Substitutions in a nanobody against an archaeal ferric-chelate reductase

The target is an archaeal NAD(P)H ferric-chelate reductase: MEKLYHLLYPMRVLLISSSHAGKDNIMPAAWVFPLSFDPPLFGAAISKKRFSYSLIHDSKAYAINTVASGMEKGMWLCGSKTGKDMDKFKEAGWKKENGKKTVLIADAPVSIECEVVDEYAAGDHIIFVGKAINVVKRREAKGLYHRGGEELEAI

The starting nanobody, numbered sequentially along the chain: QVQLVESGGGLVQAGDSLTLSCAASGRLSRLSRVGWFRQHPGKEREFVASILRKGDDTYYADSVKGRFTISRDDVKNMVYLQMNSLKPEDTAVYYCAAERVADFHFDEEDIDYWGQGTQVTVSS

Predicted structure:
Amino acid sequence: MEKLYHLLYPMRVLLISSSHAGKDNIMPAAWVFPLSFDPPLFGAAISKKRFSYSLIHDSKAYAINTVASGMEKGMWLCGSKTGKDMDKFKEAGWKKENGKKTVLIADAPVSIECEVVDEYAAGDHIIFVGKAINVVKRREAKGLYHRGGEELEAI
Amino acid sequence: QVQLVESGGGLVQAGDSLTLSCAASGRLSRLSRVGWFRQHPGKEREFVASILRKGDDTYYADSVKGRFTISRDDVKNMVYLQMNSLKPEDTAVYYCAAERVADFHFDEEDIDYWGQGTQVTVSS
Repeated sequence: MEKLYHLLYPMRVLLISSSHAGKDNIMPAAWVFPLSFDPPLFGAAISKKRFSYSLIHDSKAYAINTVASGMEKGMWLCGSKTGKDMDKFKEAGWKKENGKKTVLIADAPVSIECEVVDEYAAGDHIIFVGKAINVVKRREAKGLYHRGGEELEAI
Repeated sequence: QVQLVESGGGLVQAGDSLTLSCAASGRLSRLSRVGWFRQHPGKEREFVASILRKGDDTYYADSVKGRFTISRDDVKNMVYLQMNSLKPEDTAVYYCAAERVADFHFDEEDIDYWGQGTQVTVSS
């Protein structure tokens, strides 16, 4: 069965970081979108089967981290292994930064820390509606876009 | 439709090495990511290793890192798992797994094709 969301490629790649009860995770995601300007809301559609789902649900927080050229190997690593089996920050070689409610990826050009204000069931995913509560801009960088398969492009 | 057939399992002693093979029907080069999962008795399948078609990008579970090596031969349509320094804890059914078009994640729900599995038993 063909995955229909591939018809929307290229899609911007982001890293969702989360933390709860001493456990952290980083997952790559492209199903992240702005929802509201005022208040500043974002949506992240996350499968209930991902380790990050439980962390976000229980902590009511997540961070949206942008991805730049040079971070590709870490991104693929974060998607290739479940976070319950490894320390994603250590394995990707990325520095953890503590936010107000969750962890941020210090190596990311931009981190947007979100507090979950609503959850919306959408088939096999949950949309976490997050209000931006903290924004850290560290550097300018081209965005990384997924074109399908192994194909990534910096724009 | 792609079929994956594992071979090379068996009974070995702790400390031994074993190579698992996975033969893909059709062209392996059309499969973006391939890998291995394993299932201990009464447990859910767990990730072991994966390899992307592009380059030498390989990834391993912490429990096997440094002992296991995954490779793919797109000419022979074969995926291999070299297992060194085997431990009784490695006893499991090993499954070959493939994604036709790689997304970021390589979890059980993301897999398009599964092999039938091959038993590996490591005795003390």

All structures here are generated by a model, and their binding effects are predicted rather than measured.

1. With L52H/D107E applied, predicted binding to the target is maintained. In CDR2, histidine lies against the target's W76 and E150 just as leucine does. In CDR3, the longer glutamate keeps the salt bridge to target R50 and adds some packing against it. Both positions seem to keep their jobs, and the starting design remains the incumbent.

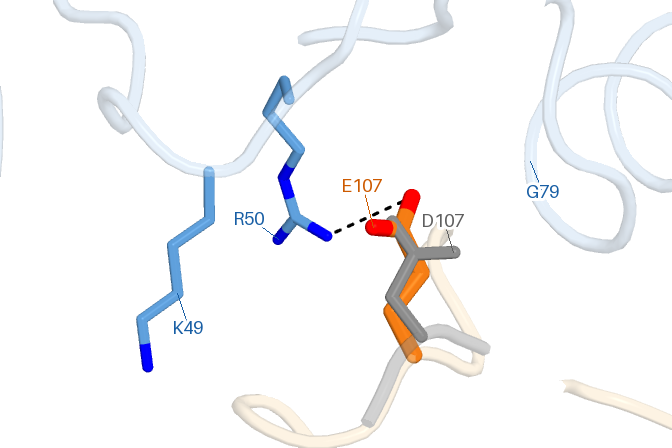
D107E near target K49, R50 and G79, with the old side chain in gray, the new one in orange and target residues in blue. Throughout, dashed lines are the polar contacts of just the one model drawn; the text follows the consensus of the predictions, so the two can differ.

2. Introduced into the incumbent, E99Q/F104L produces a predicted gain in binding. At CDR3 position 104, leucine fills the largely hydrophobic pocket formed by target V13, P28, A29, M75 and H146, giving up only phenylalanine's contact with A30. Residue 99 just grazes target K3 in either form, while the binder's D112 gains a salt bridge to that lysine. Leucine may fit more comfortably, or removing a charge may help the loop settle. Both substitutions are carried forward.

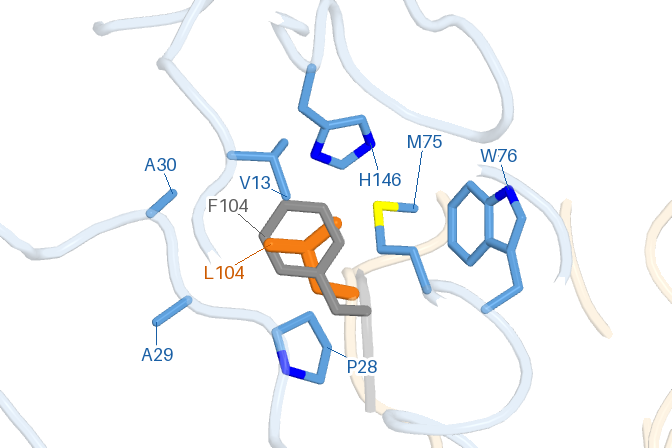
F104L among target V13, P28, A29, A30, M75, W76 and H146.

3. The model suggests that H105D leaves affinity lower than before. The CDR3 histidine rests on target M27, P28 and R50 and hydrogen-bonds to the P28 backbone. Aspartate forms a salt bridge with R50 and touches G79, but loses M27 and P28. The binder already has several acids around R50, so another probably cannot repay the loss of the ring. H105 stays.

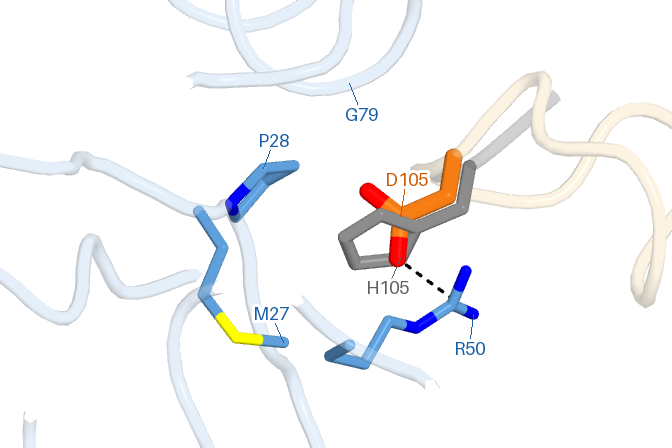
H105D beside target M27, P28, R50 and G79.

4. With S32A/L52I/L104W, the modelled complex stays about as stable as before. Tryptophan reaches target Y9 and A30 but loses A29 and M75, apparently an even trade. In CDR1, alanine exchanges serine's hydrogen bond to target E150 for contact with G149, while I52 keeps target W76 and adds E150. The incumbent is unchanged.

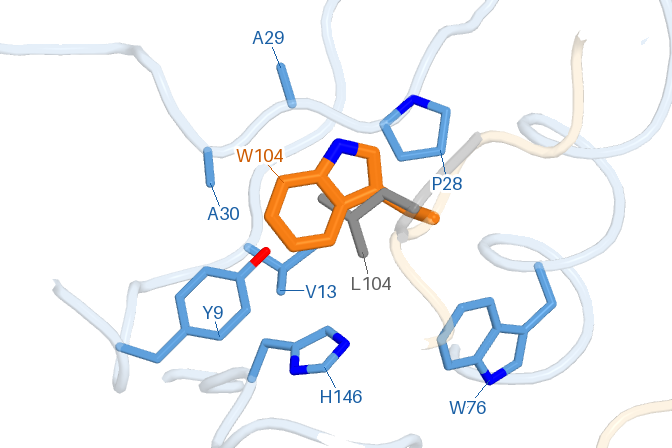
L104W with target Y9, V13, P28, A29, A30, W76 and H146.

5. With D103N/L104I/D112N applied, binding is presumably reduced. The binder's D103 forms a salt bridge with target K3 and hydrogen bonds with Y5 and H6, all of which asparagine loses. N112 also lets go of K3, and I104 no longer reaches target V13. Neutralizing both partners of that lysine is a plausible cause, although the framework's polar links to target K81 disappear too. The mutant is dropped.

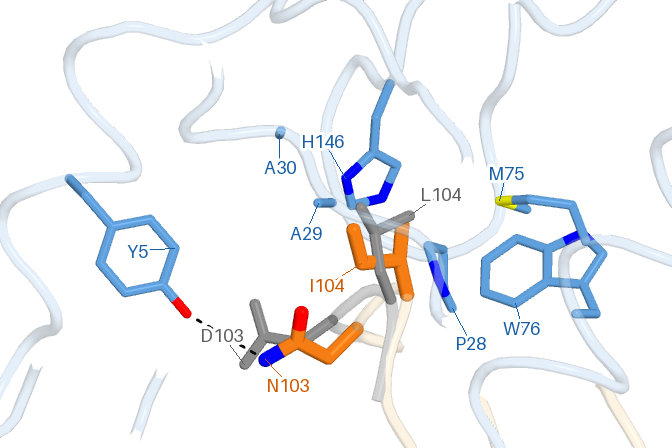
L104I and D103N near target Y5, P28, A29, M75, W76 and H146.

6. In the incumbent, S50A/K54F/A102I produces a predicted loss in binding. The binder's S50 has little contact to lose, and F54 holds target E150 much as lysine does, though without a positive charge for this acidic patch. In CDR3, I102 touches more of the target than alanine, including W76 and E150, while the binder's R53 loses its salt bridge to E150. The contacts single out no culprit, and none of these substitutions is kept.

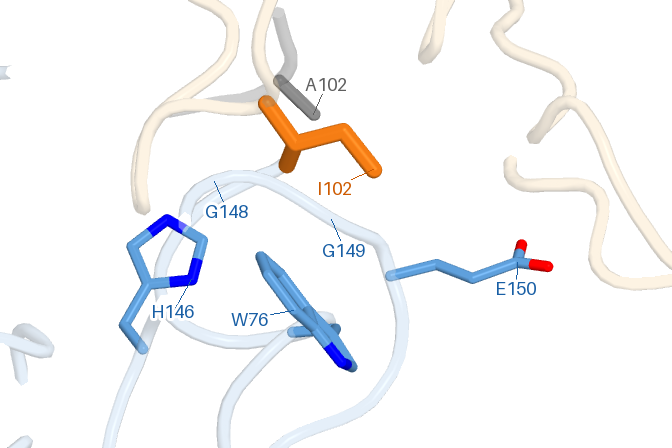
A102I beside target W76, H146, G148, G149 and E150.

7. The model suggests that Y59K/L104I/D110P leaves affinity far lower than before. It cannot place this mutant reliably, so only the old contacts offer clues. The binder's Y59 covers target W76, L77 and S80, a surface likely ill suited to lysine. D110 pairs with target R50 and makes a backbone hydrogen bond to K3, whereas proline has neither a charge nor a backbone NH and may distort CDR3. The incumbent stands.

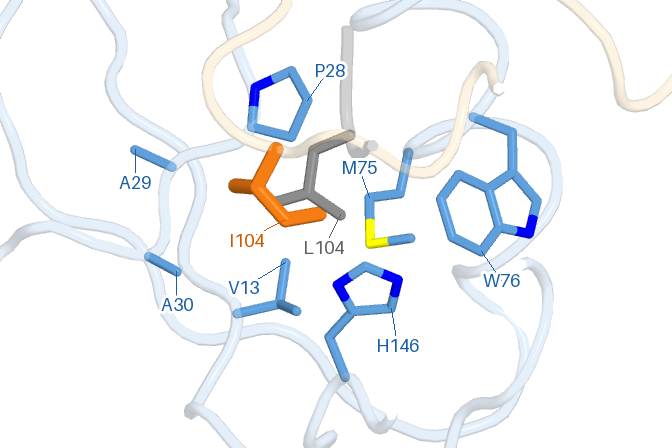
L104I with target V13, P28, A29, A30, M75, W76 and H146.

8. Owing to R53G/A102Y/L104M, the complex is predicted to weaken. Glycine gives up arginine's hold on target E150, and methionine keeps most of the pocket but loses M75. Y102 reaches target W76 and hydrogen-bonds to S80, while the binder's R33 and F47 lose their contacts with that serine. The large ring may be displacing its neighbors, though its effect is not isolated. The mutant is set aside.

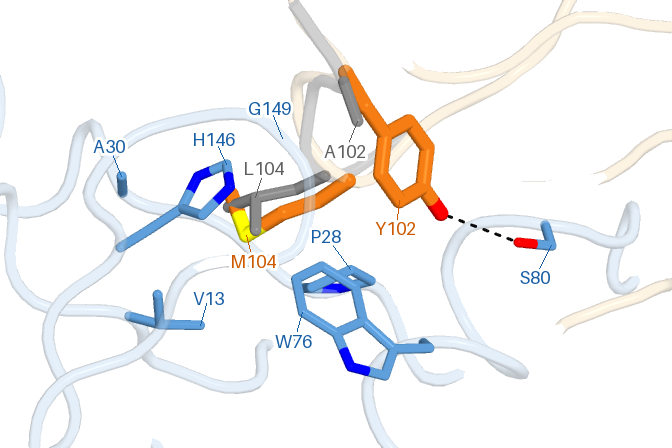
L104M and A102Y near target V13, P28, A30, W76, S80, H146 and G149.

9. With A102T/D107N applied, predicted binding is reduced. Threonine adds contact with target W76 and a backbone hydrogen bond to H146, but loses alanine's backbone pairing with G149. Uncharged N107 gives up the salt bridge to target R50. Since glutamate is tolerated here in mutant 1, negative charge at 107 may matter more than exact length. Neither substitution is kept.

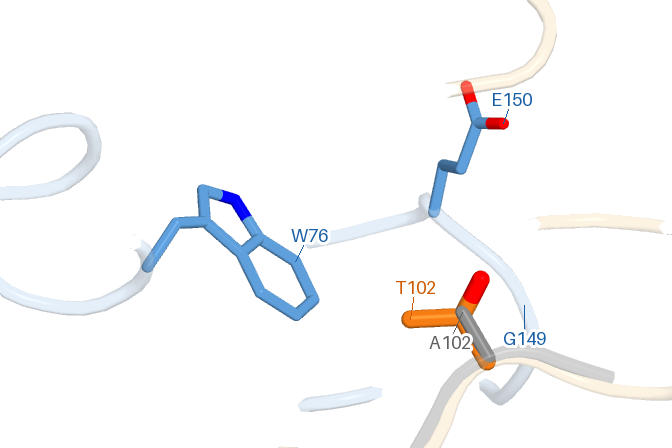
A102T beside target W76, G149 and E150.

10. Introduced into the incumbent, Y59F/A102G produces no net change in predicted binding. Phenylalanine still covers target W76 and L77, trading S80 for K73, so the ring seems more useful than the hydroxyl. Glycine keeps the backbone hydrogen bond to target G149, which needs no side chain. The incumbent holds its place.

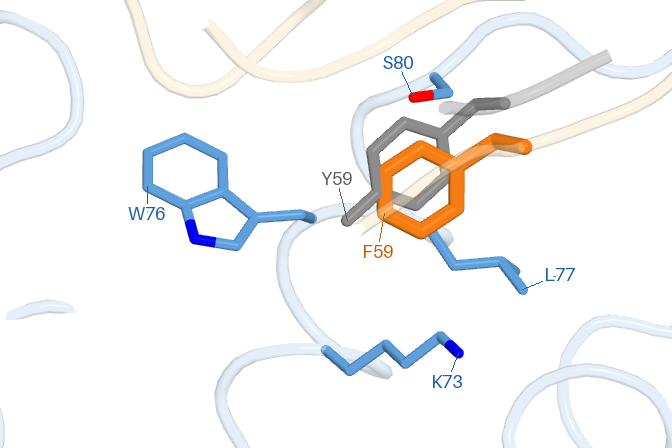
Y59F against target K73, W76, L77 and S80.

11. The model suggests that D57S leaves affinity where it was. This CDR2 aspartate can form a salt bridge with target K73, whereas serine finds no lasting partner. Exposed ion pairs compete with water and often contribute little, which may be the case here. D57 is retained.

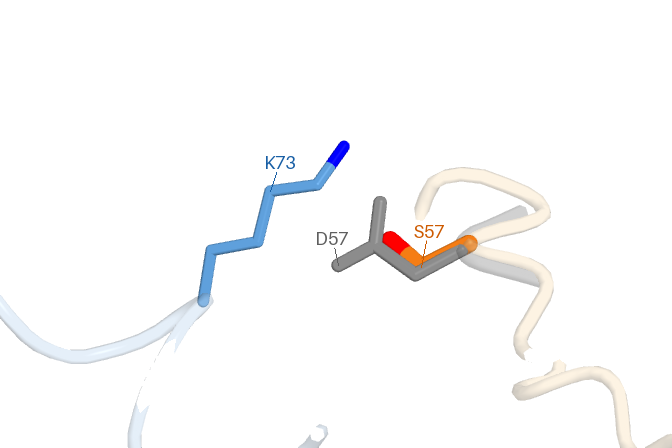
D57S near target K73.

12. With F106Y, the computed complex holds together about as well as before. This CDR3 residue meets target G79 through a backbone-to-backbone hydrogen bond, which either ring allows. The binder's framework residues Y60 and D62 lose their links to target K81 at no evident cost, suggesting that these are dispensable. F106 stays.

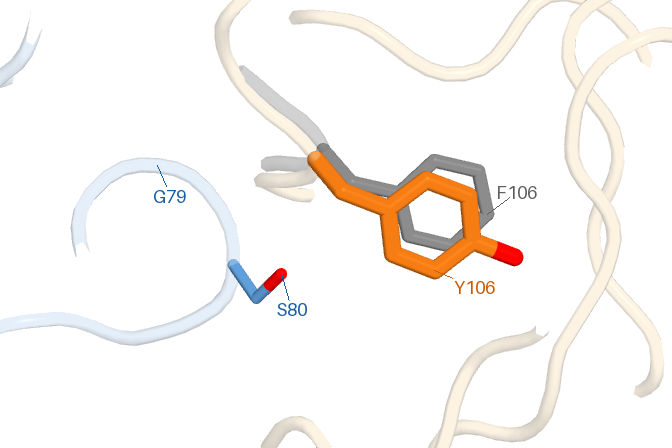
F106Y beside target G79 and S80.

13. With Y59V/A102S/D112S applied, binding is expected to fall. Valine touches only target L77, leaving the W76 and S80 contacts of the aromatic ring unfilled. S102 still hydrogen-bonds to target G149, but the backbone-to-backbone pairing is gone, and S112 loses the salt bridge to target K3. Any of these could contribute, and the mutant is discarded.

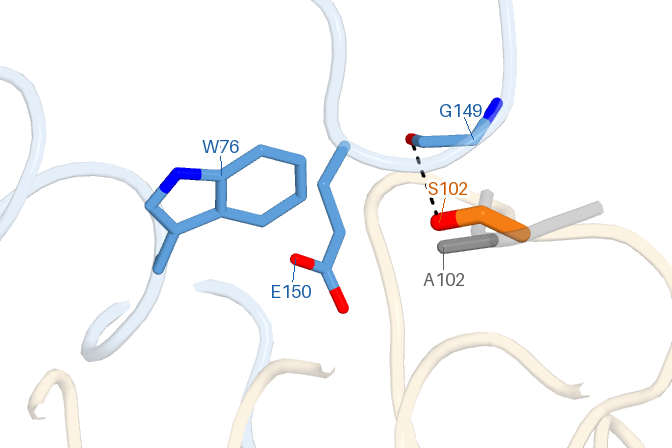
A102S near target W76, G149 and E150.

14. In the incumbent, G55S produces a predicted gain in binding. This CDR2 glycine has no stable contact with the target, while serine hydrogen-bonds to target E150 through both backbone and side chain. A small hydroxyl donor suits an acidic partner, and it apparently outweighs the loss of the salt bridge between the binder's R53 and E150. G55S joins the incumbent.

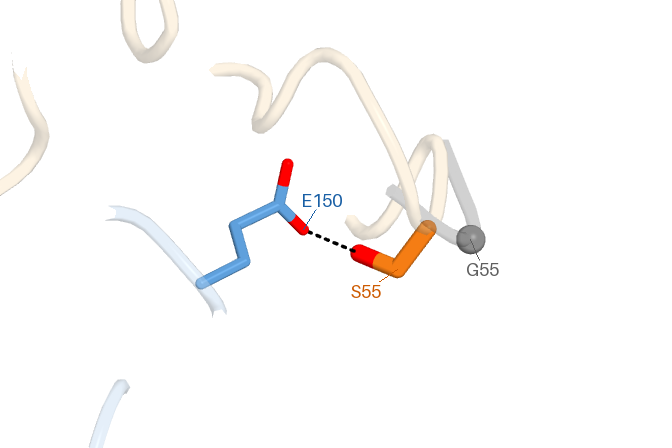
G55S beside target E150.

15. The model suggests that R53I/A102L/D103E leaves affinity higher than before. Leucine spreads over target W76, G149 and E150, with backbone hydrogen bonds to H146 and G148. E103 preserves aspartate's contacts with target K3, Y5 and H6, and I53 only brushes E150. The added packing at 102 is a tempting explanation, but isoleucine makes the same contacts in the weaker mutant 6, so side-chain shape or the accompanying substitutions must matter. All three are carried forward.

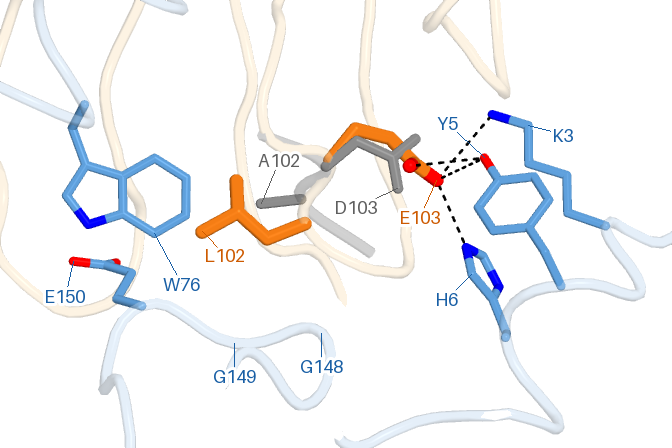
D103E and A102L with target K3, Y5, H6, W76, G148, G149 and E150.

16. With D56G/E103D, the modelled complex is about as strong as before. CDR2 position 56 makes no regular contact in either form, and aspartate at 103 engages target K3, Y5 and H6 just as glutamate does. Either acid seems to serve, which hints that the previous gain comes from position 53 or 102. The incumbent keeps D56 and E103.

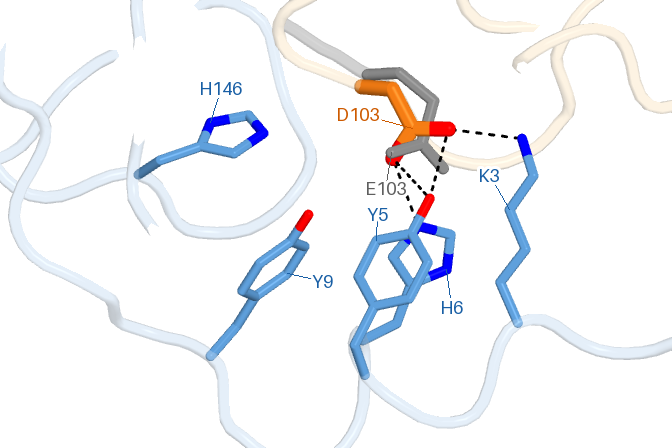
E103D among target K3, Y5, H6, Y9 and H146.

17. With R33E/L52Q applied, binding is presumably reduced. The CDR1 arginine hydrogen-bonds to target S80, while glutamate makes no lasting contact and adds negative charge near an already acidic CDR3. Glutamine still lies against target E150. Position 52 accepts histidine and isoleucine in earlier mutants, so R33E is the likelier cause. Neither substitution is adopted.

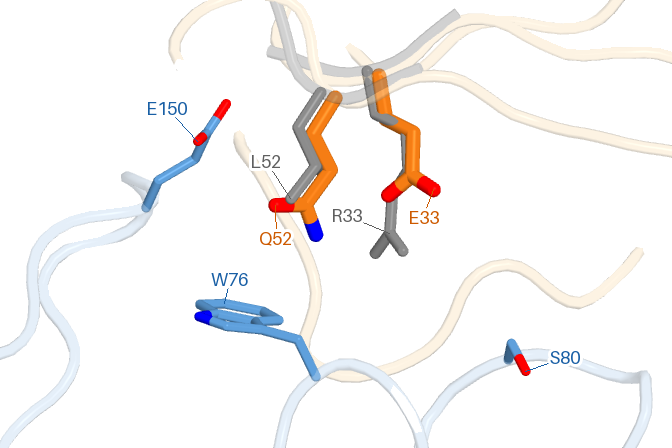
L52Q and R33E near target W76, S80 and E150.

18. Introduced into the incumbent, S32A produces no net change in predicted binding. In this background, both serine and alanine only skim target E150, so the CDR1 hydroxyl seems to have little to do. S32 remains.

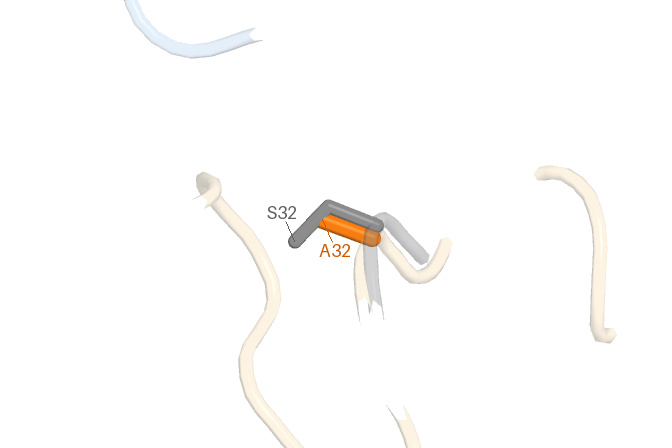
S32A, with no target residue close enough to be drawn.

The best design overall is mutant 15, which carries R53I/G55S/E99Q/A102L/D103E/F104L. It is predicted to bind far better than the start, although its interface is modelled with only moderate confidence.

Its sequence is: QVQLVESGGGLVQAGDSLTLSCAASGRLSRLSRVGWFRQHPGKEREFVASILIKSDDTYYADSVKGRFTISRDDVKNMVYLQMNSLKPEDTAVYYCAAQRVLELHFDEEDIDYWGQGTQVTVSS

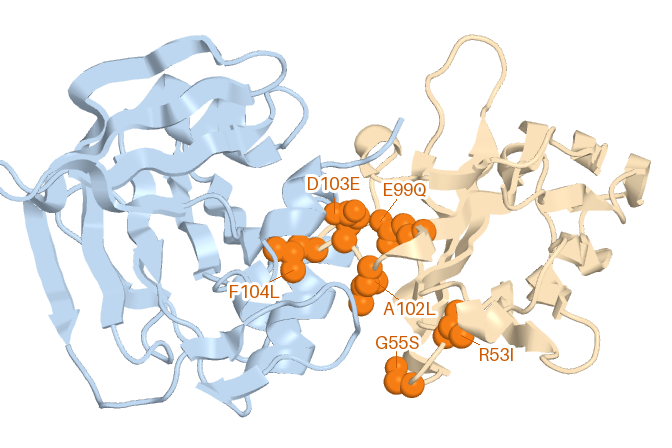
The final complex, with the target in pale blue, the binder in pale orange and the side chains that differ from the start as orange spheres.

The predictions favor a binder whose CDR3 carries most of the interface. Position 104 needs a hydrophobic side chain for the pocket around target V13, P28 and H146. Leucine appears in the best design and tryptophan is tolerated, while isoleucine and methionine occur only in weaker mutants with other changes. Histidine suits 105, against target M27 and P28. At 102, the favored design combines leucine on target W76 with backbone hydrogen bonds to H146 and G148. Acids are preferred at 103 and 112 for target K3, and at 107 for target R50, where the binder's E109 and D110 also pair.

Outside CDR3, the predictions favor serine at 55 for target E150, an aromatic ring at 59 over target W76 and L77, and arginine at 33 for target S80. Binder positions 32, 56 and 57 look more forgiving, as does phenylalanine versus tyrosine at 106.

The clearest substitution to avoid is H105D. Mutants that neutralize the CDR3 acids, put proline at 110, remove the ring at 59 or reverse the charge at 33 are also predicted to bind more weakly, though each of those changes comes in combination with others.